Substitutions in a minibinder against a JAB domain-containing protein

The target is a JAB domain-containing protein from Actinomycetota.

Target sequence: MVVIPAEVRAQLVAHSEREAPNEACGLVLFREDRAQRYEPGRNAASSPYRFELEFDDPEIWFAEDDGYELAVFHSHVSAPARPSRTDVENIGLWEGKPYLVYSIHRDDLAAFRIEDGRIEELPVTR

Starting binder: QKLTFEELLEGDYAFKIKDEKIRRIFEKHQKRYLARLRRGELSEKQKAFIYAKLTSLLNGNTRLSFGEYQ

The two are predicted to dock like this:
């Protein structure tokens, strides 16, 4: 289970809507399964179908040293709020970390853990 | 010419980073991780993630791509 406070959810939604039709992406910083902060990234791929997460200030990559768990976030315009096959295949070093997807058309935010090619959905609460 | 994790943390590589802000981020975290390595505080999974982050900075790349270190 993960807790996504309304103000964090609103930031995810707003970023997704601003970047459409391209995928938005960024990092959500968790502490004790509760989202504390959203850091919007830039999608270097500039694509509606995939993302490459980039930050002007890469200090955010090291927030785990301050007690945060990093979760990747990205958006879909109309596809379900679920990792695609490509997302699973490319999970890499993010394996086992929380993974968030927002579907704009469905207004649906979902959380997952991806490990060993398998997707586990994590219940989301406010 | 792939560095080991220990070589990455111990070496004086920061001079290769032209962007001063990125260089300072590299130096700060290299020092912190070296201290943690010496205290035996890093798992193999943590080392892999740290290696990717630090080598990305060293190569002037501000991205972390999925799947790059599968």
């Amino acid at each position: 289970m993960v807790v996504i406070p309304a103000e964090v959810r609103a930031q995810l939604v707003a970023h997704s809507e601003r970047e459409a039709p391209n995928e938005a992406c960024g990092l959500v910083l968790f502490r004790e399964d509760r989202a504390q902060r959203y850091e919007p990234g830039r999608n270097a791929a500039s694509s509606p179908y995939r993302f490459e997460l980039e930050f002007d200030d890469p200090e955010i990559w090291f927030a785990e040293d301050d007690g945060y768990e990093l979760a990747v976030f990205h958006s879909h315009v109309s596809a379900p709020a679920r990792p695609s096959r490509t997302d699973v295949e490319n999970i890499g070093l993010w394996e086992g970390k929380p993974y968030l997807v927002y579907s704009i058309h469905r207004d649906d935010l979902a959380a997952f853990r991806i490990e060993d090619g398998r997707i586990e959905e994590l219940p989301v609460t406010r | 010419q792939k560095l080991t994790f220990e070589e990455l943390l111990e070496g004086d590589y920061a001079f290769k980073i032209k962007d001063e802000k990125i260089r300072r981020i590299f130096e700060k975290h290299q020092k912190r991780y070296l201290a943690r390595l010496r205290r035996g505080e890093l798992s193999e999974k943590q080392k892999a993630f740290i290696y990717a982050k630090l080598t990305s900075l060293l190569n002037g790349n501000t991205r972390l791509s999925f799947g790059e270190y599968q």

Every structure and binding outcome here comes from computation rather than experiment.

Round 1. Imagine the starting binder, our first working design, with Phe49→Leu/Asn61→Leu/Gln70→Tyr. How would its affinity compare?

Result: Lower predicted affinity. Binder Phe49 rests against target Leu93, Trp94 and Lys97, whereas leucine reaches only Leu93. The other two positions hardly engage the target, so losing the ring is the likeliest cause.

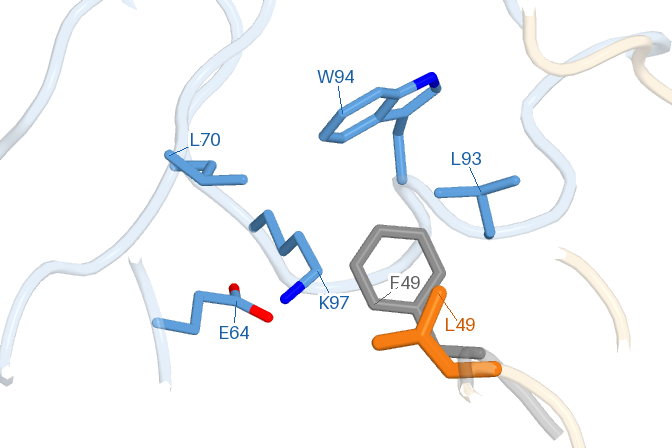
Phe49→Leu near target Leu93, Trp94 and Lys97, with the old side chain gray, the new orange and target residues blue. In every panel, a dashed line is a polar contact in that particular model; some don't hold up in repeat predictions, and the text doesn't count them.

Round 2. Does Lys28→Arg/Thr62→Tyr/Tyr69→Leu disrupt association with the target?

Result: No, predicted association is about the same, and the working design stays. Arginine preserves the salt bridge to target Glu59. Binder Tyr62 gains contact with target Pro58 while position 69 loses target Leu93, possibly an even trade.

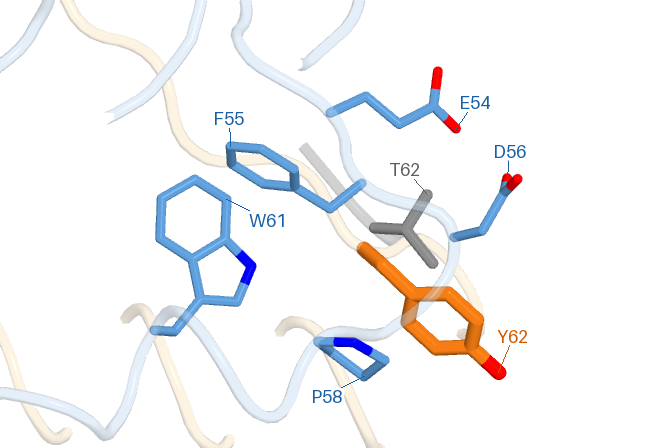
Thr62→Tyr near target Phe55, Pro58 and Trp61.

Round 3. If the working design acquires Tyr33→Arg/Phe49→Gln/Tyr69→Leu, which way would binding move?

Result: Downward, by prediction. Binder Arg33 pairs with target Asp65, but polar Gln49 gives up the ring's packing. The binder also shifts, losing a backbone hydrogen bond to target Leu53. These losses may outweigh the new charge pairing.

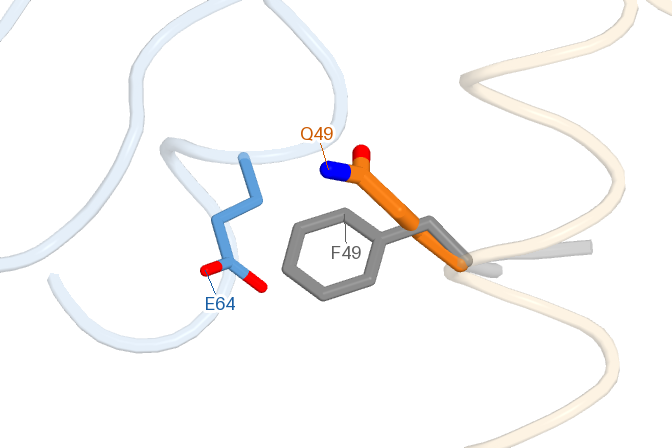
Phe49→Gln near target Glu64, with the old binder overlaid on the new pose.

Round 4. How would a version with Leu54→Tyr/Asn61→Lys/Gly67→Glu compare in affinity?

Result: Modelled affinity falls. Binder Tyr54 still meets target Phe62, and position 61 remains unengaged. Replacing glycine removes a backbone hydrogen bond to target Asn90, and another to target Leu53 disappears, suggesting a less well seated binder tail.

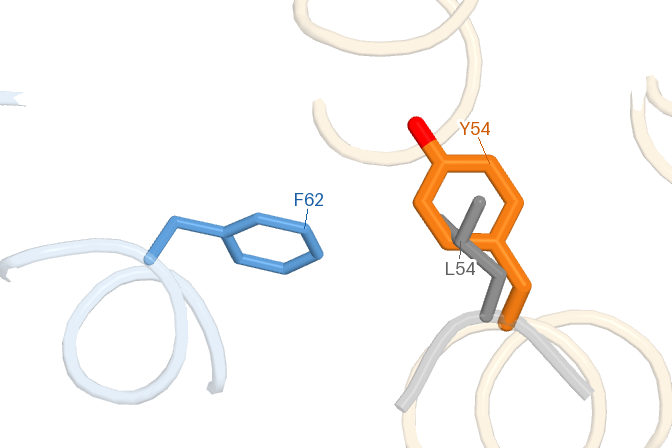
Leu54→Tyr beside target Phe62.

Round 5. Does Lys21→Arg/His29→Met/Phe49→His disrupt association?

Result: Yes, severely, in the prediction. The original residues supply a salt bridge to target Asp57, a hydrogen bond to Glu59 and packing around Trp94. The variant cannot be placed reliably, so its contacts cannot tell us which substitution is responsible.

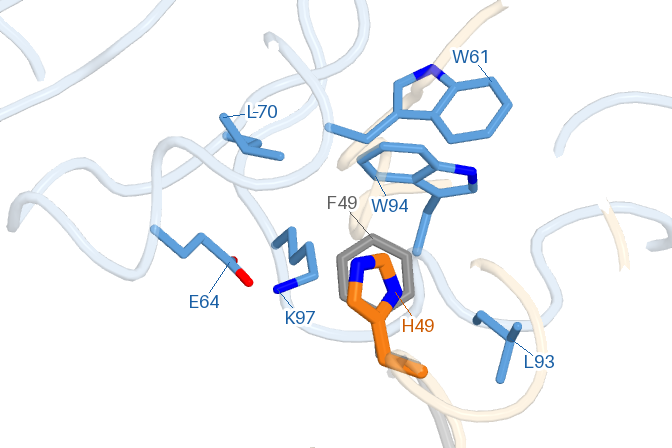
Phe49→His, overlaid on the earlier pose, near target Leu93, Trp94 and Lys97.

Round 6. Suppose the binder acquires Lys53→Ile/Glu68→Phe/Tyr69→Asn. Where would binding go?

Result: Upward, as modelled, and this becomes the working design. Binder Ile53 loses lysine's hydrogen bond but still lies against target Trp61 and Phe62, an aromatic surface that plausibly prefers an uncharged neighbor. Binder Phe68 gains contact with target Asn90, while position 69 leaves target Leu93. No single substitution can be credited.

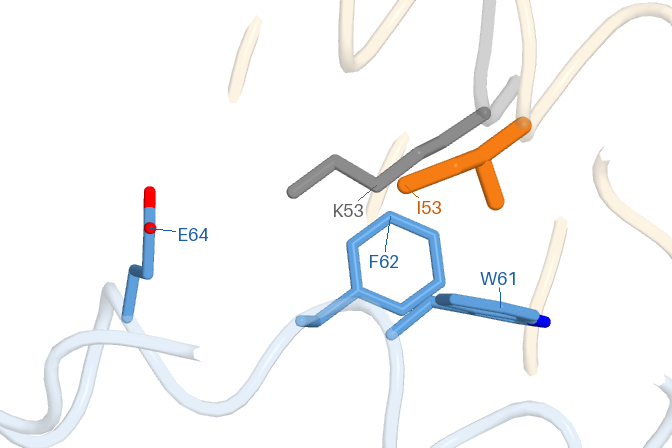
Lys53→Ile beside target Trp61, Phe62 and Glu64.

Round 7. Imagine changing only Phe66→Met. How would affinity compare?

Result: Predicted affinity is comparable, so phenylalanine stays. Its ring fills a pocket lined by target Phe51, Val72, Asp87, Ile91, Trp94 and Tyr99. Methionine retains only Val72 and Trp94, yet this flexible hydrophobic side chain apparently suffices.

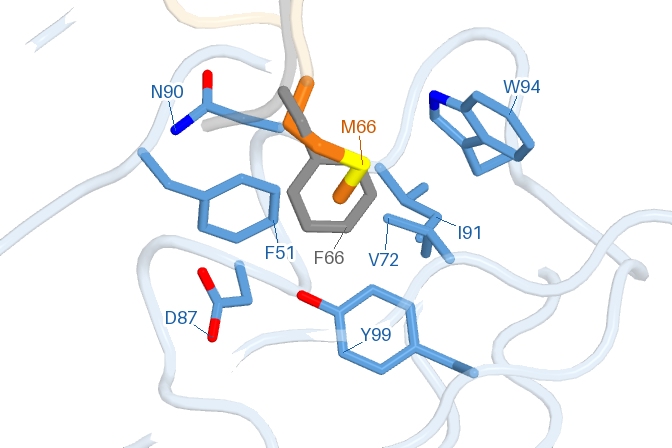
Phe66→Met among target Phe51, Val72, Ile91, Trp94 and Tyr99.

Round 8. Does Leu54→Lys/Leu64→Val/Phe66→Leu disrupt association?

Result: Yes, computed association is far weaker. Binder position 54 loses target Phe62, position 64 loses its backbone hydrogen bond to target Leu53, and position 66 retains only target Trp94. Since methionine sheds pocket contacts harmlessly, the charge at 54 or the loosened backbone may matter more.

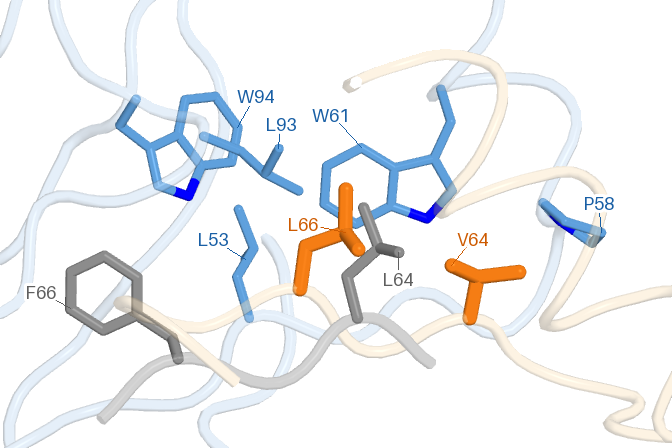
Phe66→Leu/Leu64→Val near target Leu53, Trp61 and Trp94, with the old binder overlaid on the new pose.

Round 9. If the working design acquires Ala52→Asp, which way would binding move?

Result: Predicted binding drops. Alanine only grazes target Leu93, while aspartate presses against it, probably at the cost of stripping water from a charge. Binder Lys45 also loses its salt bridge to target Glu115.

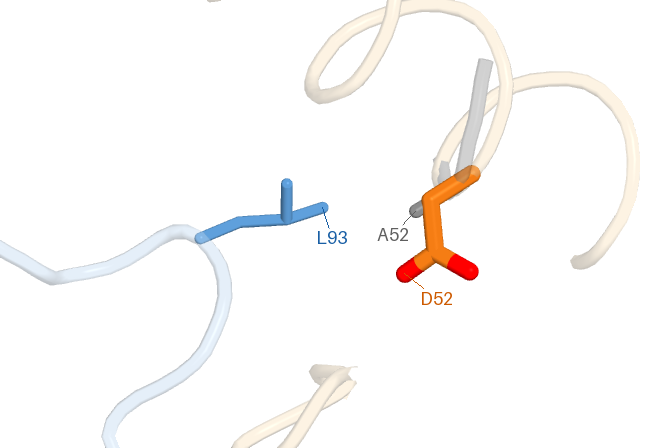
Ala52→Asp beside target Leu93.

Round 10. Picture a version with Arg32→Asn/Arg63→Leu/Phe66→Trp. How would its affinity compare?

Result: Roughly unchanged in the model, and the version is not kept. Salt bridges to target Asp65, Glu52 and Glu54 vanish, and tryptophan sits outside the pocket. The contacts do not explain why this costs so little.

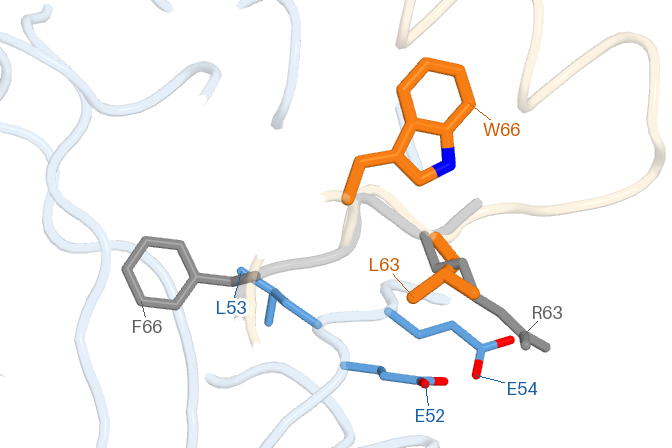
Phe66→Trp/Arg63→Leu near target Glu52, Leu53 and Glu54, with the old binder overlaid on the new pose.

Round 11. Does Ala52→Gly disrupt association?

Result: Yes, association is predicted to weaken. Both residues merely brush target Leu93, although binder Tyr33 loses contact with target Phe62. Position 52 lies in a helix, which glycine's flexibility may destabilize.

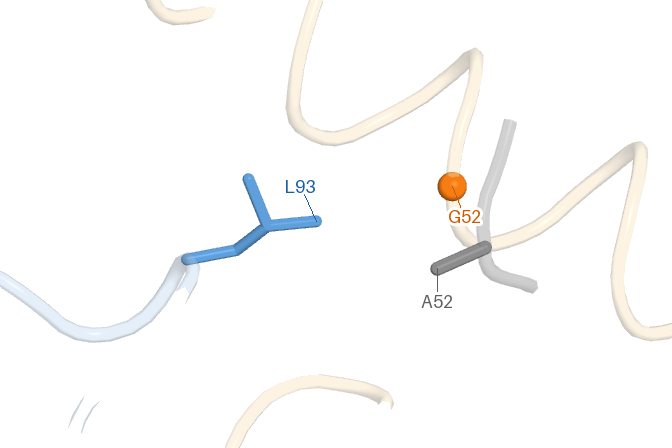
Ala52→Gly beside target Leu93.

Round 12. Suppose the binder acquires Ile53→Phe. Where would binding go?

Result: Sharply downward, by prediction. Both side chains meet target Trp61 and Phe62, but elsewhere the binder loses a hydrogen bond to target Phe55, a salt bridge to Glu52 and some packing against Phe62. The bulkier ring may wedge the surfaces apart.

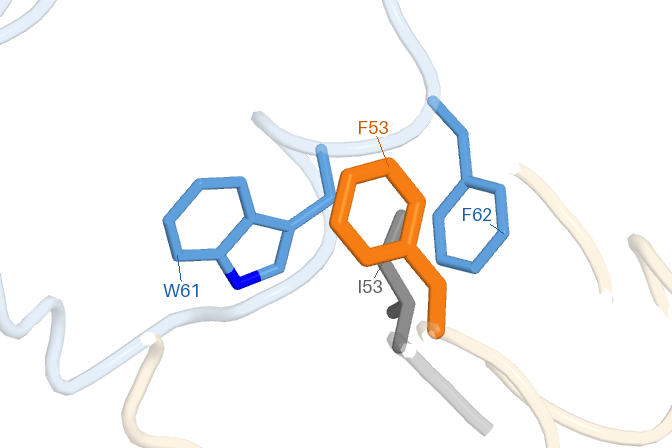
Ile53→Phe beside target Trp61 and Phe62.

Round 13. How would a version with Leu57→Gln/Phe66→Tyr/Asn69→Thr compare in affinity?

Result: Lower affinity is expected. Binder Gln57 loses leucine's close fit against target Pro58, and binder Tyr66 leaves the pocket for target Glu52. Threonine adds hydrogen bonds to target Glu23 and Tyr49, apparently too little to repay the lost hydrophobic burial.

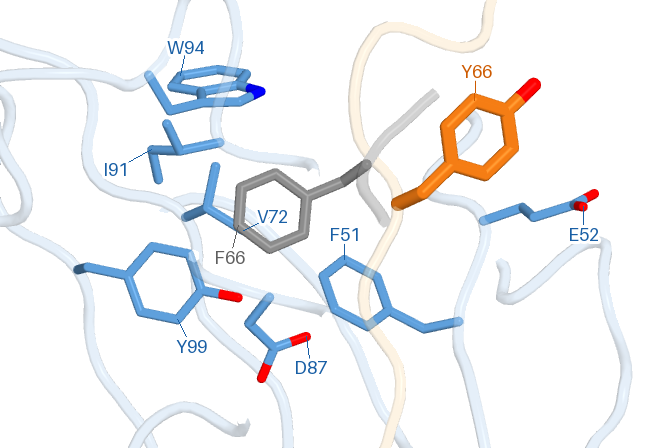
Phe66→Tyr with target Phe51, Glu52, Val72 and Trp94.

Round 14. Does Thr62→Ser disrupt association?

Result: No, predicted association improves, and serine joins the working design. This loop position keeps its contacts with target Pro58 and Trp61 but loses a hydrogen bond to Phe55. Binder Leu64 and Ser65 now engage target Trp94, and binder Phe49 reaches target Trp61. Removing a methyl group may let the loop settle better.

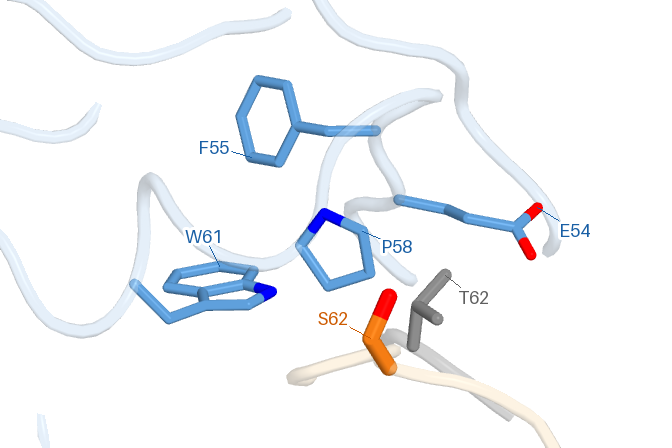
Thr62→Ser near target Phe55, Pro58 and Trp61.

Round 15. If the working design acquires Ala52→Phe/Ser56→Glu/Leu64→Ile, which way would binding move?

Result: Upward, as computed, and all three are carried forward. Binder Phe52 lies against target Leu93, which alanine scarcely reaches. Binder Ile64 keeps target Trp61 but loses Trp94 and the backbone bond to Leu53, while binder position 56 stays unengaged. The added hydrophobic contact is a plausible contributor, though it is not tested alone.

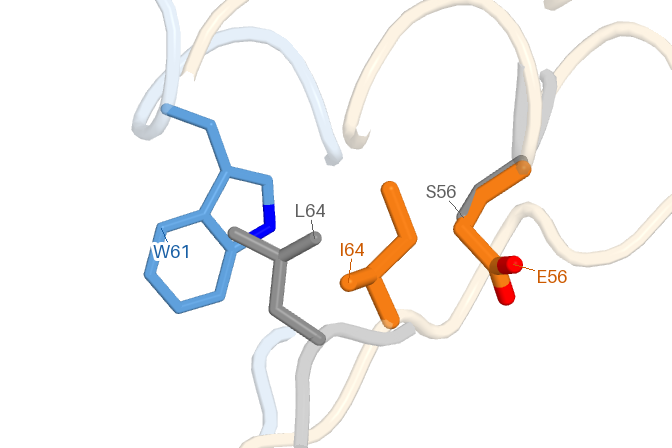
Leu64→Ile/Ser56→Glu with target Trp61, the old binder overlaid on the new pose.

Round 16. Imagine a version with Ala48→Leu/Phe49→Leu/Phe68→Thr. How would its affinity compare?

Result: Far lower predicted affinity. In the working design, binder Phe68 now fills the pocket once held by Phe66, and small, polar threonine only skims it. Binder Leu49 trades target Trp61, Leu70, Trp94 and Lys97 for Leu93, while position 48 remains marginal. Losing both aromatic anchors probably explains the fall.

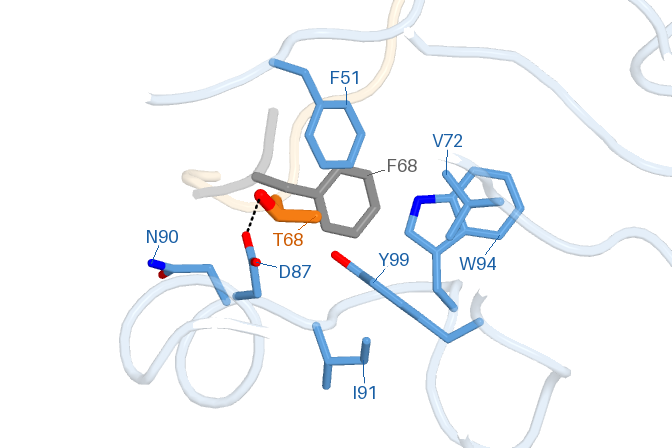
Phe68→Thr among target Phe51, Val72, Ile91, Trp94 and Tyr99.

Round 17. Does Asn69→Arg disrupt association?

Result: No, modelled association is essentially unaffected, and asparagine stays. It brushes target Arg50, Ser84, Thr86 and Asp87, whereas arginine brushes Asn90. Neither seems to contribute much from this spot near the binder's end.

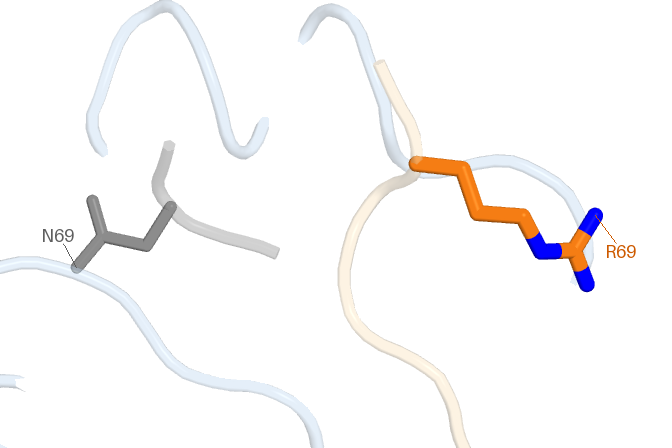
Asn69→Arg, with the old binder overlaid on the new pose and no target residue close enough to draw.

Round 18. Suppose the binder acquires Arg36→Ile/Asn69→Glu/Gln70→Met. Where would binding go?

Result: Downward, in the prediction. Isoleucine cannot replace arginine's salt bridges to target Glu64 and Asp65, and binder Tyr33 and Gln46 lose their hydrogen bonds to that glutamate. Binder Glu69 gains contact with target Arg50 and Thr86, seemingly without compensating, and position 70 remains peripheral.

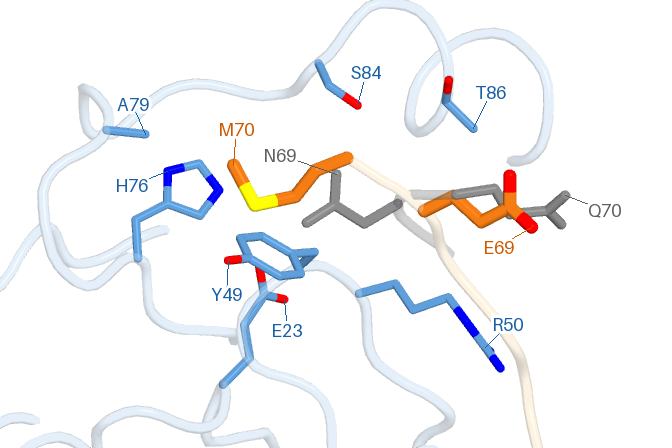
Asn69→Glu/Gln70→Met near target Tyr49, Arg50, Ser84 and Thr86.

The best design is the one from round 15, predicted to bind far better than the start. It carries Ala52→Phe/Lys53→Ile/Ser56→Glu/Thr62→Ser/Leu64→Ile/Glu68→Phe/Tyr69→Asn.

Final binder: QKLTFEELLEGDYAFKIKDEKIRRIFEKHQKRYLARLRRGELSEKQKAFIYFILTELLNGNSRISFGFNQ

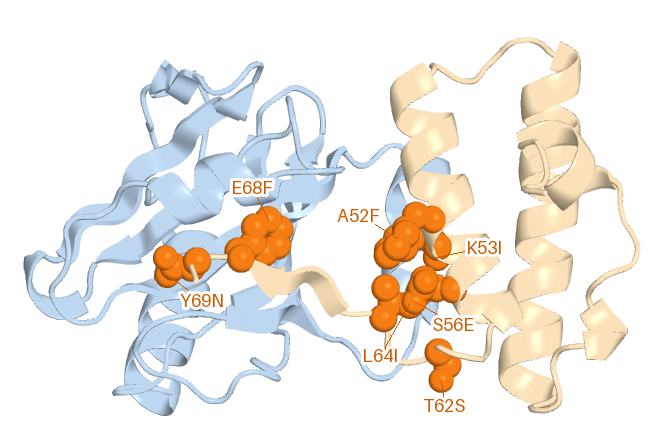
The final complex, with the target pale blue, the binder pale orange and side chains that differ from the start as orange spheres.

The predictions favor a hydrophobic center with two aromatic anchors: binder Phe49 against target Trp61, Leu70 and Trp94, and binder Phe68 in the pocket around target Phe51, Val72 and Tyr99. Aliphatic residues at binder positions 53, 54 and 57 cover target Pro58, Trp61 and Phe62, and phenylalanine at 52 appears to suit target Leu93. Serine is preferred over threonine at binder position 62, ahead of a strand that pairs with the backbone of target Phe51 and Leu53. Around this center, binder Lys21, Lys28, Arg36 and Lys45 meet the target's acidic residues, while positions 32, 63 and 69 seem more forgiving.

The predictions argue against aspartate or glycine at binder position 52 and phenylalanine at 53. Less directly, because those substitutions come in groups, they also discourage removing either aromatic anchor, putting charged or polar residues at 54 or 57, and giving up the positive charge at 36.